# A nanobody against the helical face of UPF0122 protein GX807_03210

One lysine stands out at this site on UPF0122 protein GX807_03210, from an Erysipelotrichia bacterium. The starting nanobody, a VHH of 124 residues, hydrogen-bonds to it through the CDR1 backbone and lays aromatic rings from CDR1 and CDR2 against it. All structures and binding effects here are inferred by computation, not observed in experiments.

Target sequence: MSELENIILANKLLEVYGDLLTSNQKAIMSDYYAYNLSFAEIAKNRKISRAAVSDSLKKSLLKLENFENKLQIIKNNGQILKDLEQLEMLSKDVQILELINKIKGMM

Starting nanobody: QVQLQESGGGLVQTGGSLRLSCKASGRTSNVYVMAWSRQAPGKQREFVASIIDFLGLTYYSGSVKGRFTVSRDNAKETVYLQMNDLKPEDSAVYYCAARNGLIGDNSESSFDYWGRGTQVTVSS

The predicted pose of the binder on its target:
């Protein structure tokens, strides 16, 4: 996995499970993975050490990954979307296609 | 608790093609990443390709990019490696690997389960 792929995956975890973190944990995760701030910039802005930033990111990412391991929302939604795309390829019925688009919108 | 079984190896001429299969069984619901690695005699095991199928993400080593394609059939719990334009340096034992976690890298230690391997031999 490249560093870019890990950033993409971390942002998917944060999107789905970020509200289960503390406000401070979510903010530091967002600074790093969503806003591309360095450890030094985060530490300066939040008046904590670089070690505290690193520790918060590691603990938060582990927590988010544990949520996905137990709840599997990301995995299940991904598989549902692939199945819906297959259904779109198999159907020409406008009513069925409209329902597929509605379901995709709810995800 | 996941078992991986490779198949499809064999002897092929330079420029030829092979398709490897890896069937996963056991507690596969927690498997997030499937991958292929290879090891030639006297060399370190090297990463070839990986897939996170439900996110549509694939990743390839530079040595095989453009020639190899990894794919997955979720109904059969099977991952494939389509190998085209094979070269003698592609000769190796090819191993299937799996990881339970979403986050990780492509190093050997990042994978939780390994198959026994299938031999691919590319002749001149």

Numbering is sequential along each chain and follows no antibody scheme. Each step mutates the nanobody and is compared with the baseline, the best design up to that point.

## The loops facing the target's N-terminal end

Step 1 puts phenylalanine in place of Ser29, valine in place of Ile103 and valine in place of Asn106. The Ser29 backbone hydrogen-bonds to target Gln72 and Lys75, Ile103 lies against target Leu9, Leu13 and Glu65, and Asn106 bonds to the backbone of target Met1. Following these mutations, the complex is predicted to be less stable. Phe29 keeps the backbone bonds, but Val103 leaves Leu13, Val106 only grazes Met1, and binder Leu102 loses its bond to Glu65. No single mutation can be blamed.

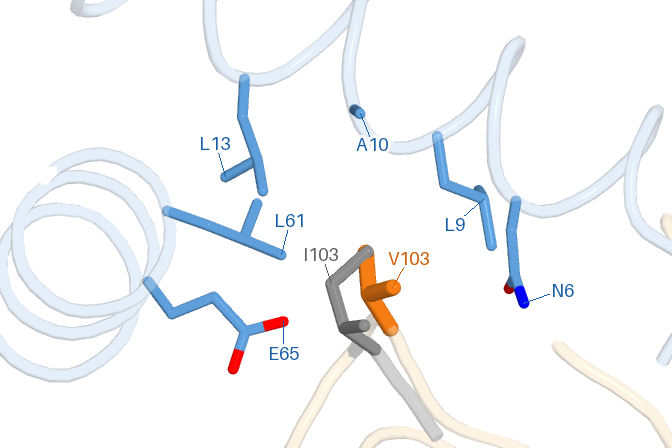
Valine in place of Ile103 near target Leu9, Leu13 and Glu65, with the old side chain gray, the new one orange and target residues blue. Throughout, dashed lines are the polar contacts of just the one model drawn; the text goes by what most predictions agree on, which may be fewer bonds.

Step 2 puts tryptophan in place of Gly56, lysine in place of Tyr59 and tyrosine in place of Asn106. Gly56 has no steady contact, Tyr59 rests on target Ser2 and Glu5, and Asn106 holds target Met1. For predicted binding, the combination is beneficial, and it becomes the baseline. Trp56 covers target Leu81 and Lys82, Tyr106 packs against Glu5 and hydrogen-bonds to it, and Lys59 makes only light contact. The added aromatic surface plausibly outweighs the loss of Tyr59, though the effects are not separated.

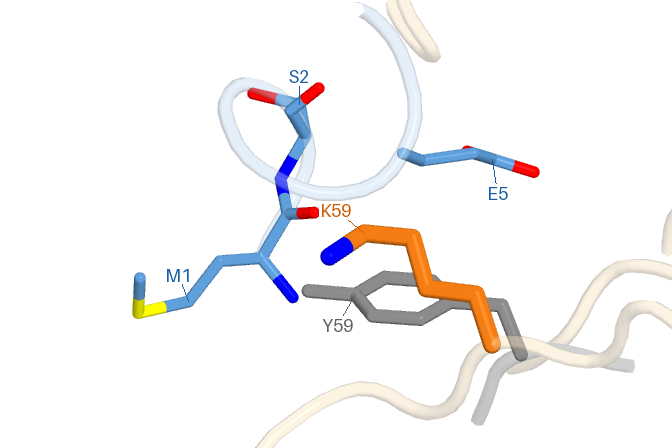
Lysine in place of Tyr59, with target Met1, Ser2 and Glu5.

Step 3 puts tyrosine in place of Phe54, tyrosine in place of Leu102 and methionine in place of Tyr106. Phe54 sits on target Ile74, Lys75, Gly78 and Gln79, Leu102 on target Leu9 and Leu13, and Tyr106 on target Glu5. Set against the baseline, this variant is a far weaker predicted binder. It cannot be placed reliably on the target, so contacts offer no explanation.

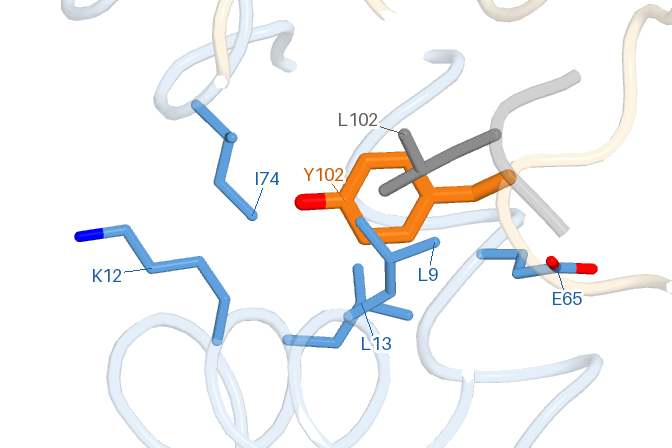
Tyrosine in place of Leu102, with target Leu9, Lys12, Leu13, Glu65 and Ile74.

## CDR2 and the target helix from Ile74 to Lys82

Step 4 puts leucine in place of Asp53, methionine in place of Phe54 and arginine in place of Leu57. Asp53 forms a salt bridge with target Lys82, Phe54 covers the patch around target Gly78, and Leu57 touches target Ile8 and Leu9. This variant may well bind far less tightly than the baseline, by the prediction. No dependable pose emerges. Removing a charge pair while bringing a charge to a nonpolar contact is a possible cause.

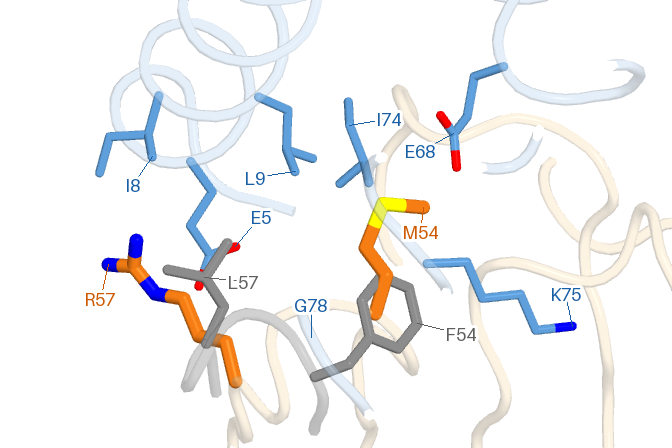
Methionine in place of Phe54 and arginine in place of Leu57, with target Ile8, Leu9, Ile74, Lys75 and Gly78.

Step 5 puts tyrosine in place of Asp53, the partner of target Lys82. Following this mutation, the modelled complex is much less stable. Tyr53 finds no lasting contact, binder Val31 loses its bond to target Lys75, and binder Phe54 and Trp56 come away from target Gly78 and Leu81, respectively. The salt bridge may help seat the surrounding loop.

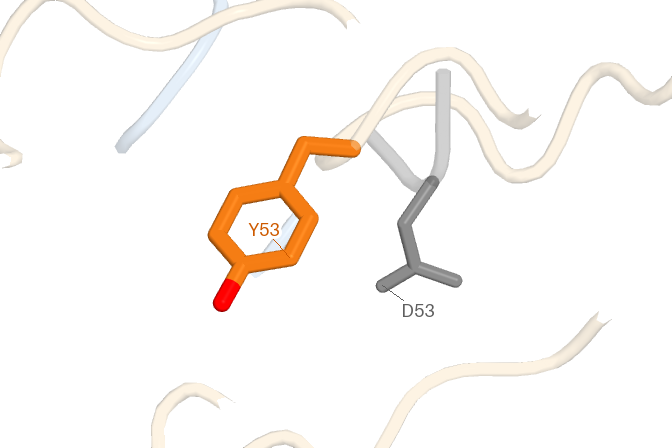
Tyrosine in place of Asp53, with the old binder laid onto the new pose and no target residue near enough to draw.

Step 6 puts aspartate in place of Phe54, whose ring contacts target Ile74, Lys75, Gly78 and Gln79. For binding to the target, the mutation is predicted to be detrimental. Asp54 makes a salt bridge with Lys75 but leaves the rest of the patch. Lys75 also loses its bond to binder Ser29 and lies near the like charge of binder Arg72. An exposed ion pair probably cannot repay the lost ring packing.

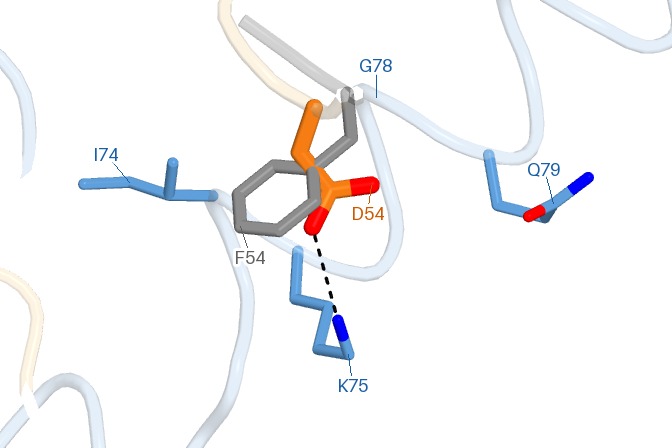
Aspartate in place of Phe54, with target Ile74, Lys75, Gly78 and Gln79.

## Across the site, from target Glu65 to Lys82

Step 7 puts tyrosine in place of Gly101, a CDR3 residue that just brushes target Glu65 and Asn69. Set against the baseline, the variant is a stronger predicted binder, and it is carried forward. Tyr101 itself hardly meets Glu65. Binder Ile103 trades packing against Glu65 for target Asn6 and Ala10, while binder Asn30 loses its bond to target Gln72. The benefit may be indirect, since replacing glycine restricts the shapes a loop can take.

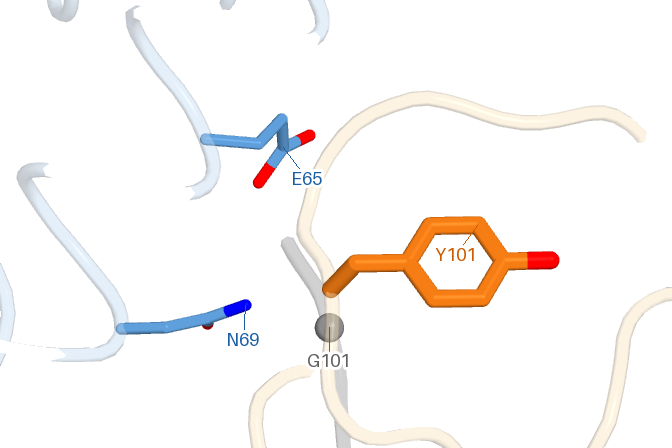
Tyrosine in place of Gly101, with target Glu65 and Asn69.

Step 8 puts asparagine in place of Asp53, which now holds target Lys82 by packing and a backbone hydrogen bond as well as the salt bridge. Taken alone, this mutation is expected to make binding less tight. Asn53 keeps no steady contact, and binder Thr28 and Val31 lose their bonds to target Lys75, although new bonds form to target Asn69. Asparagine is nearly the same size as aspartate, so the negative charge is probably what matters.

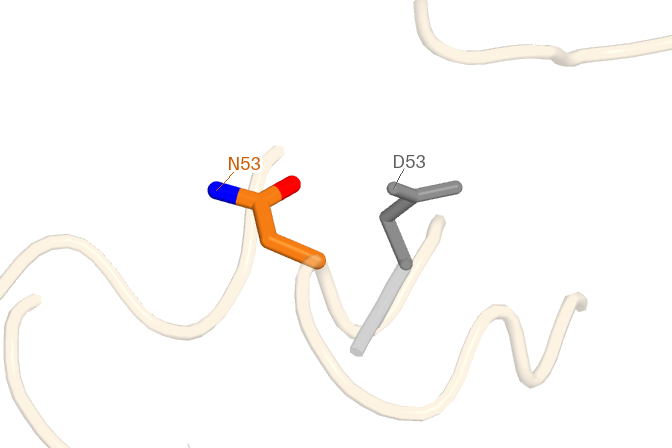
Asparagine in place of Asp53, with the old binder laid onto the new pose and no target residue within drawing range.

Step 9 puts isoleucine in place of Phe54, now resting on target Ile74, Lys75 and Gly78. Following the mutation, the computed complex is far less stable. Ile54 keeps Ile74 and Lys75 and reaches target Leu9, but leaves Gly78, and the salt bridge from binder Asp53 breaks. Hydrophobicity alone seems insufficient. Glycine leaves a shallow hollow on a helix, which a flat ring probably covers better than a branched chain.

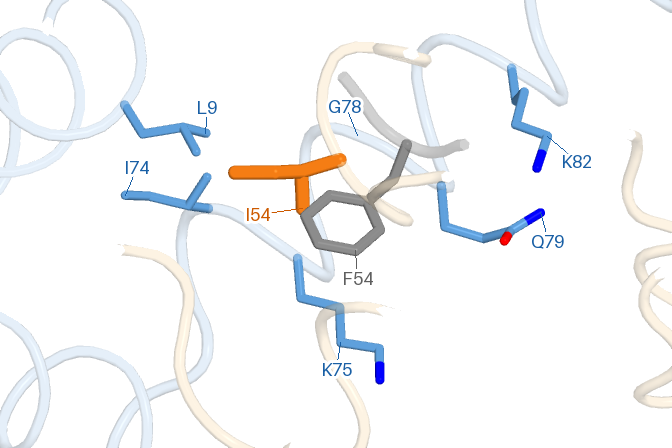
Isoleucine in place of Phe54, with target Leu9, Ile74, Lys75, Gly78 and Lys82.

Step 10 puts threonine in place of Asp53, valine in place of Leu57 and valine in place of Ile103. Asp53 pairs with target Lys82, Leu57 touches target Leu9, and Ile103 sits among target Asn6, Leu9, Ala10 and Leu13. For predicted binding, the set is strongly detrimental. Thr53 has no steady partner, Val57 only skims target Glu5, and Val103 exchanges Leu13 for target Leu61. The missing aspartate is a likely contributor, given steps 5 and 8.

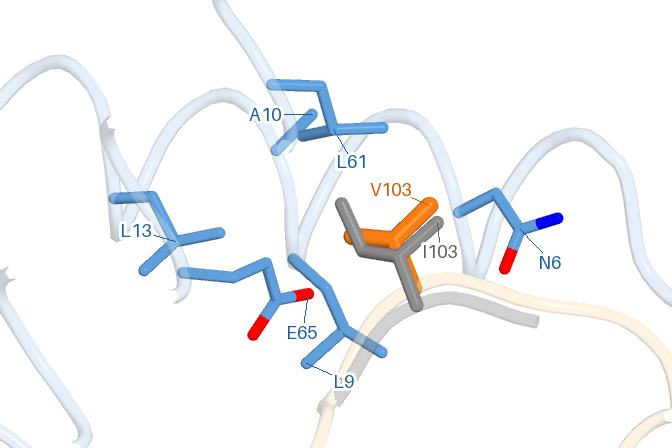
Valine in place of Ile103, with target Asn6, Leu9, Ala10, Leu13 and Leu61.

## CDR1 at target Glu68 and Lys75, CDR3 at target Leu9

Step 11 puts glutamine in place of Tyr32, which hydrogen-bonds to target Glu68 and Gln72 and lies against Glu68 and Lys75. Set against the baseline, the variant is a roughly equivalent predicted binder, and it is not kept. Gln32 retains only a bond to Glu68. New contacts elsewhere, including those of binder Tyr101 with target Glu65 and Asn66, may offset the loss.

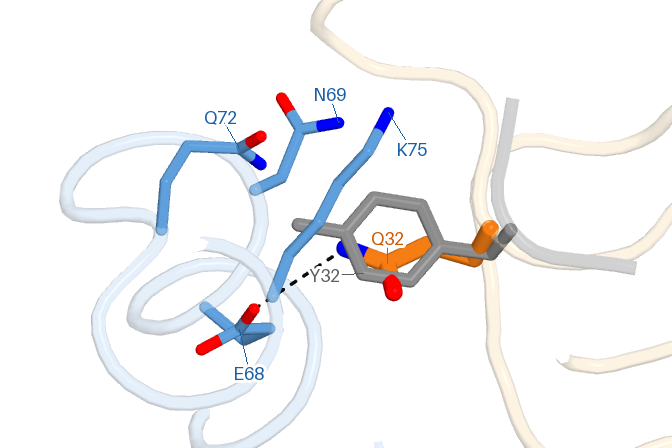
Glutamine in place of Tyr32, with target Glu68, Asn69, Gln72 and Lys75.

Step 12 puts valine in place of Ile103, which contacts target Asn6, Leu9, Ala10 and Leu13 and bonds through its backbone to target Glu65. Taken alone, the mutation is predicted to tighten binding, and it joins the baseline. Val103 again swaps Leu13 for target Leu61, and the backbone of binder Gly104 gains a bond to Asn6. The shorter side chain may let the loop settle closer. Steps 1 and 10 contain the same mutation, showing how a combination can hide a useful change.

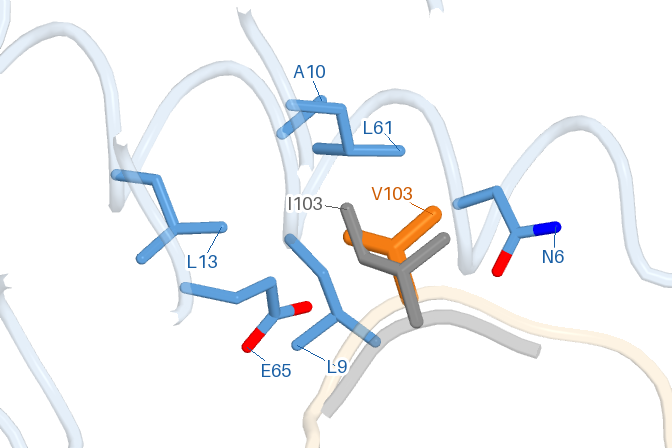
Valine in place of Ile103, among target Asn6, Leu9, Ala10, Leu13, Leu61 and Glu65.

Step 13 puts glutamate in place of Thr28, whose backbone bonds to target Lys75. Following this mutation, the modelled complex is about equally stable, and Thr28 stays. Glu28 makes only glancing contact with Lys75 and forms no salt bridge. An opposite charge nearby seems to add little unless the side chains actually meet.

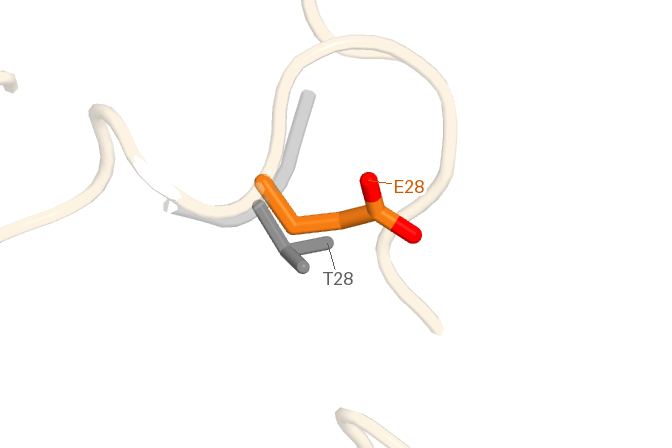
Glutamate in place of Thr28, with no target residue close enough to draw.

Step 14 puts isoleucine in place of Val31, phenylalanine in place of Tyr32 and serine in place of Tyr101. The Val31 backbone bonds to target Lys75, Tyr32 bonds to target Glu68 and Gln72, and Tyr101 now leans on target Glu65. For computed binding, these mutations are highly detrimental. Ile31 keeps its bond, Phe32 packs without hydrogen bonds, and Ser101 scarcely reaches Glu65. Binder Leu57 and Val103 also leave target Leu9, so the cost may be spread over several positions.

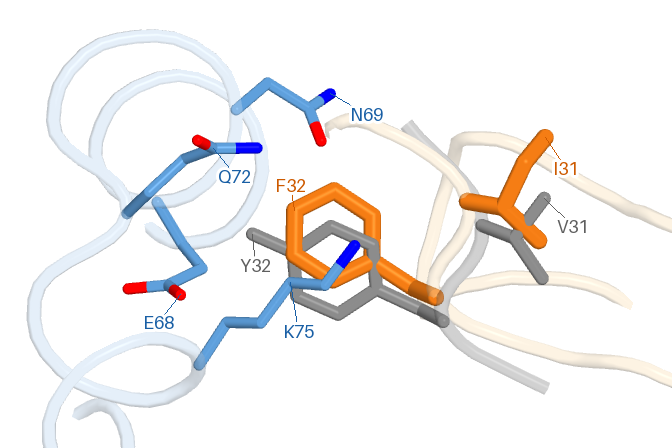
Phenylalanine in place of Tyr32 and isoleucine in place of Val31, with target Glu68, Asn69, Gln72 and Lys75.

## The first target helix and the CDR1 edge

Step 15 puts arginine in place of Tyr106, which lies against target Glu5 and hydrogen-bonds to it. Set against the baseline, the variant is a weaker predicted binder. Arg106 makes no steady contact, and it is binder Lys59 that forms a salt bridge with Glu5. The rigid ring and hydroxyl of tyrosine probably suit this spot better than a long, flexible cation.

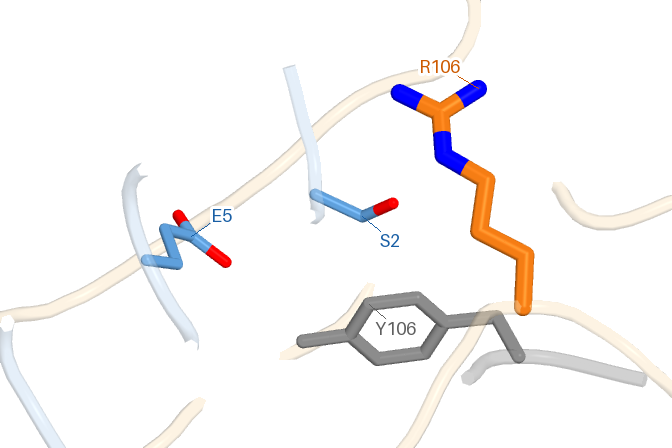
Arginine in place of Tyr106, with target Ser2 and Glu5.

Step 16 puts aspartate in place of Val31, tyrosine in place of Leu55 and leucine in place of Val103. Val31 bonds to target Lys75, Leu55 touches target Ile74, and Val103 occupies the patch around target Ala10. In the prediction, this variant may well bind much less tightly than the baseline. Leu103 keeps the contacts of valine, but Asp31 and Tyr55 hold none, and binder Asp53 switches its salt bridge from target Lys82 to Lys75. That suggests trouble in CDR1 and CDR2, without isolating a cause.

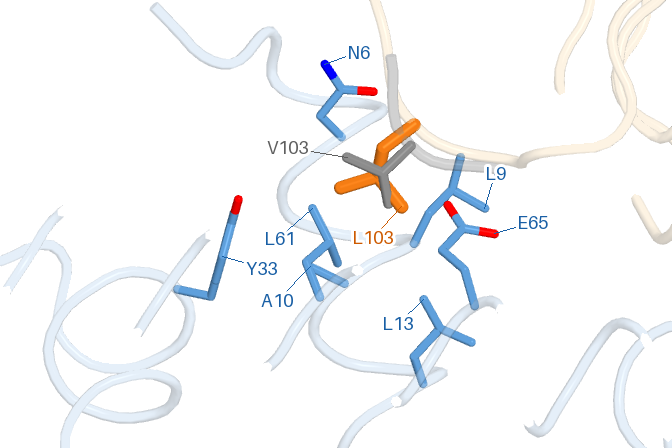
Leucine in place of Val103, with target Asn6, Leu9, Ala10, Leu61 and Glu65.

Step 17 puts serine in place of Gly104, whose backbone bonds to target Asn6. Following this mutation, the complex is predicted to be far less stable. Ser104 bonds to target Glu65 instead and the pose shifts, breaking CDR1 bonds to target Glu68, Gln72 and Lys75. Even a small side chain here appears to pull the nanobody out of register.

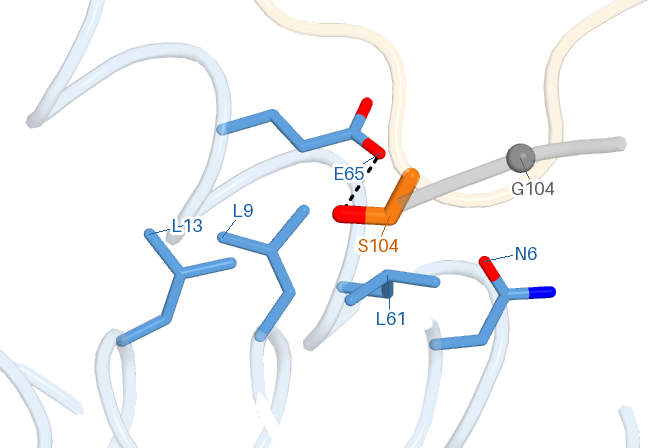
Serine in place of Gly104, with target Asn6, Leu9, Leu13, Leu61 and Glu65.

Step 18 puts arginine in place of Val31, which meets target Lys75 through its backbone. For predicted binding, the mutation is severely detrimental. The pose is too uncertain to assign contacts. A bulky positive side chain might repel Lys75 or distort CDR1.

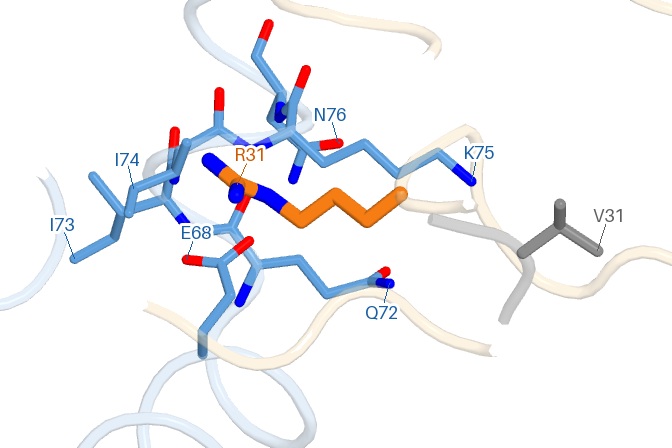
Arginine in place of Val31, laid onto the earlier design's pose, with target Glu68, Gln72, Lys75 and Asn76.

## The whole interface

The best design is the baseline from step 12. It carries tryptophan in place of Gly56, lysine in place of Tyr59, tyrosine in place of both Gly101 and Asn106, and valine in place of Ile103. It is predicted to bind far better than the start, with a confidently modelled interface.

Final nanobody: QVQLQESGGGLVQTGGSLRLSCKASGRTSNVYVMAWSRQAPGKQREFVASIIDFLWLTKYSGSVKGRFTVSRDNAKETVYLQMNDLKPEDSAVYYCAARNYLVGDYSESSFDYWGRGTQVTVSS

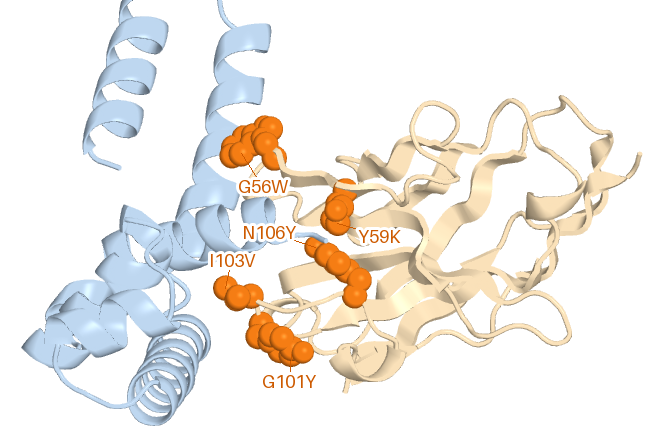
The final complex, with the target pale blue, the binder pale orange and side chains that differ from the start as orange spheres.

In CDR2, the predictions favor aspartate at binder position 53, facing target Lys82, and phenylalanine at 54, over target Ile74, Lys75 and Gly78. Binder Trp56 extends this contact toward target Leu81 and Glu85, though its contribution is never isolated. In CDR3, they favor tyrosine at 101, a compact valine at 103 beside target Ala10 and Leu61, glycine at 104 by target Asn6, and tyrosine at 106 on target Glu5. The aliphatic binder residues Ile52, Leu57 and Leu102 surround target Leu9. CDR1 holds target Lys75 mainly through its backbone, and it tolerates glutamate at 28 or glutamine at 32.

The predictions argue against removing the charge at binder position 53, replacing the ring at 54, giving 104 a side chain even as small as serine, or placing arginine at 31 or 106. They favor keeping existing packing and backbone bonds over adding a charge merely because an opposite one lies nearby.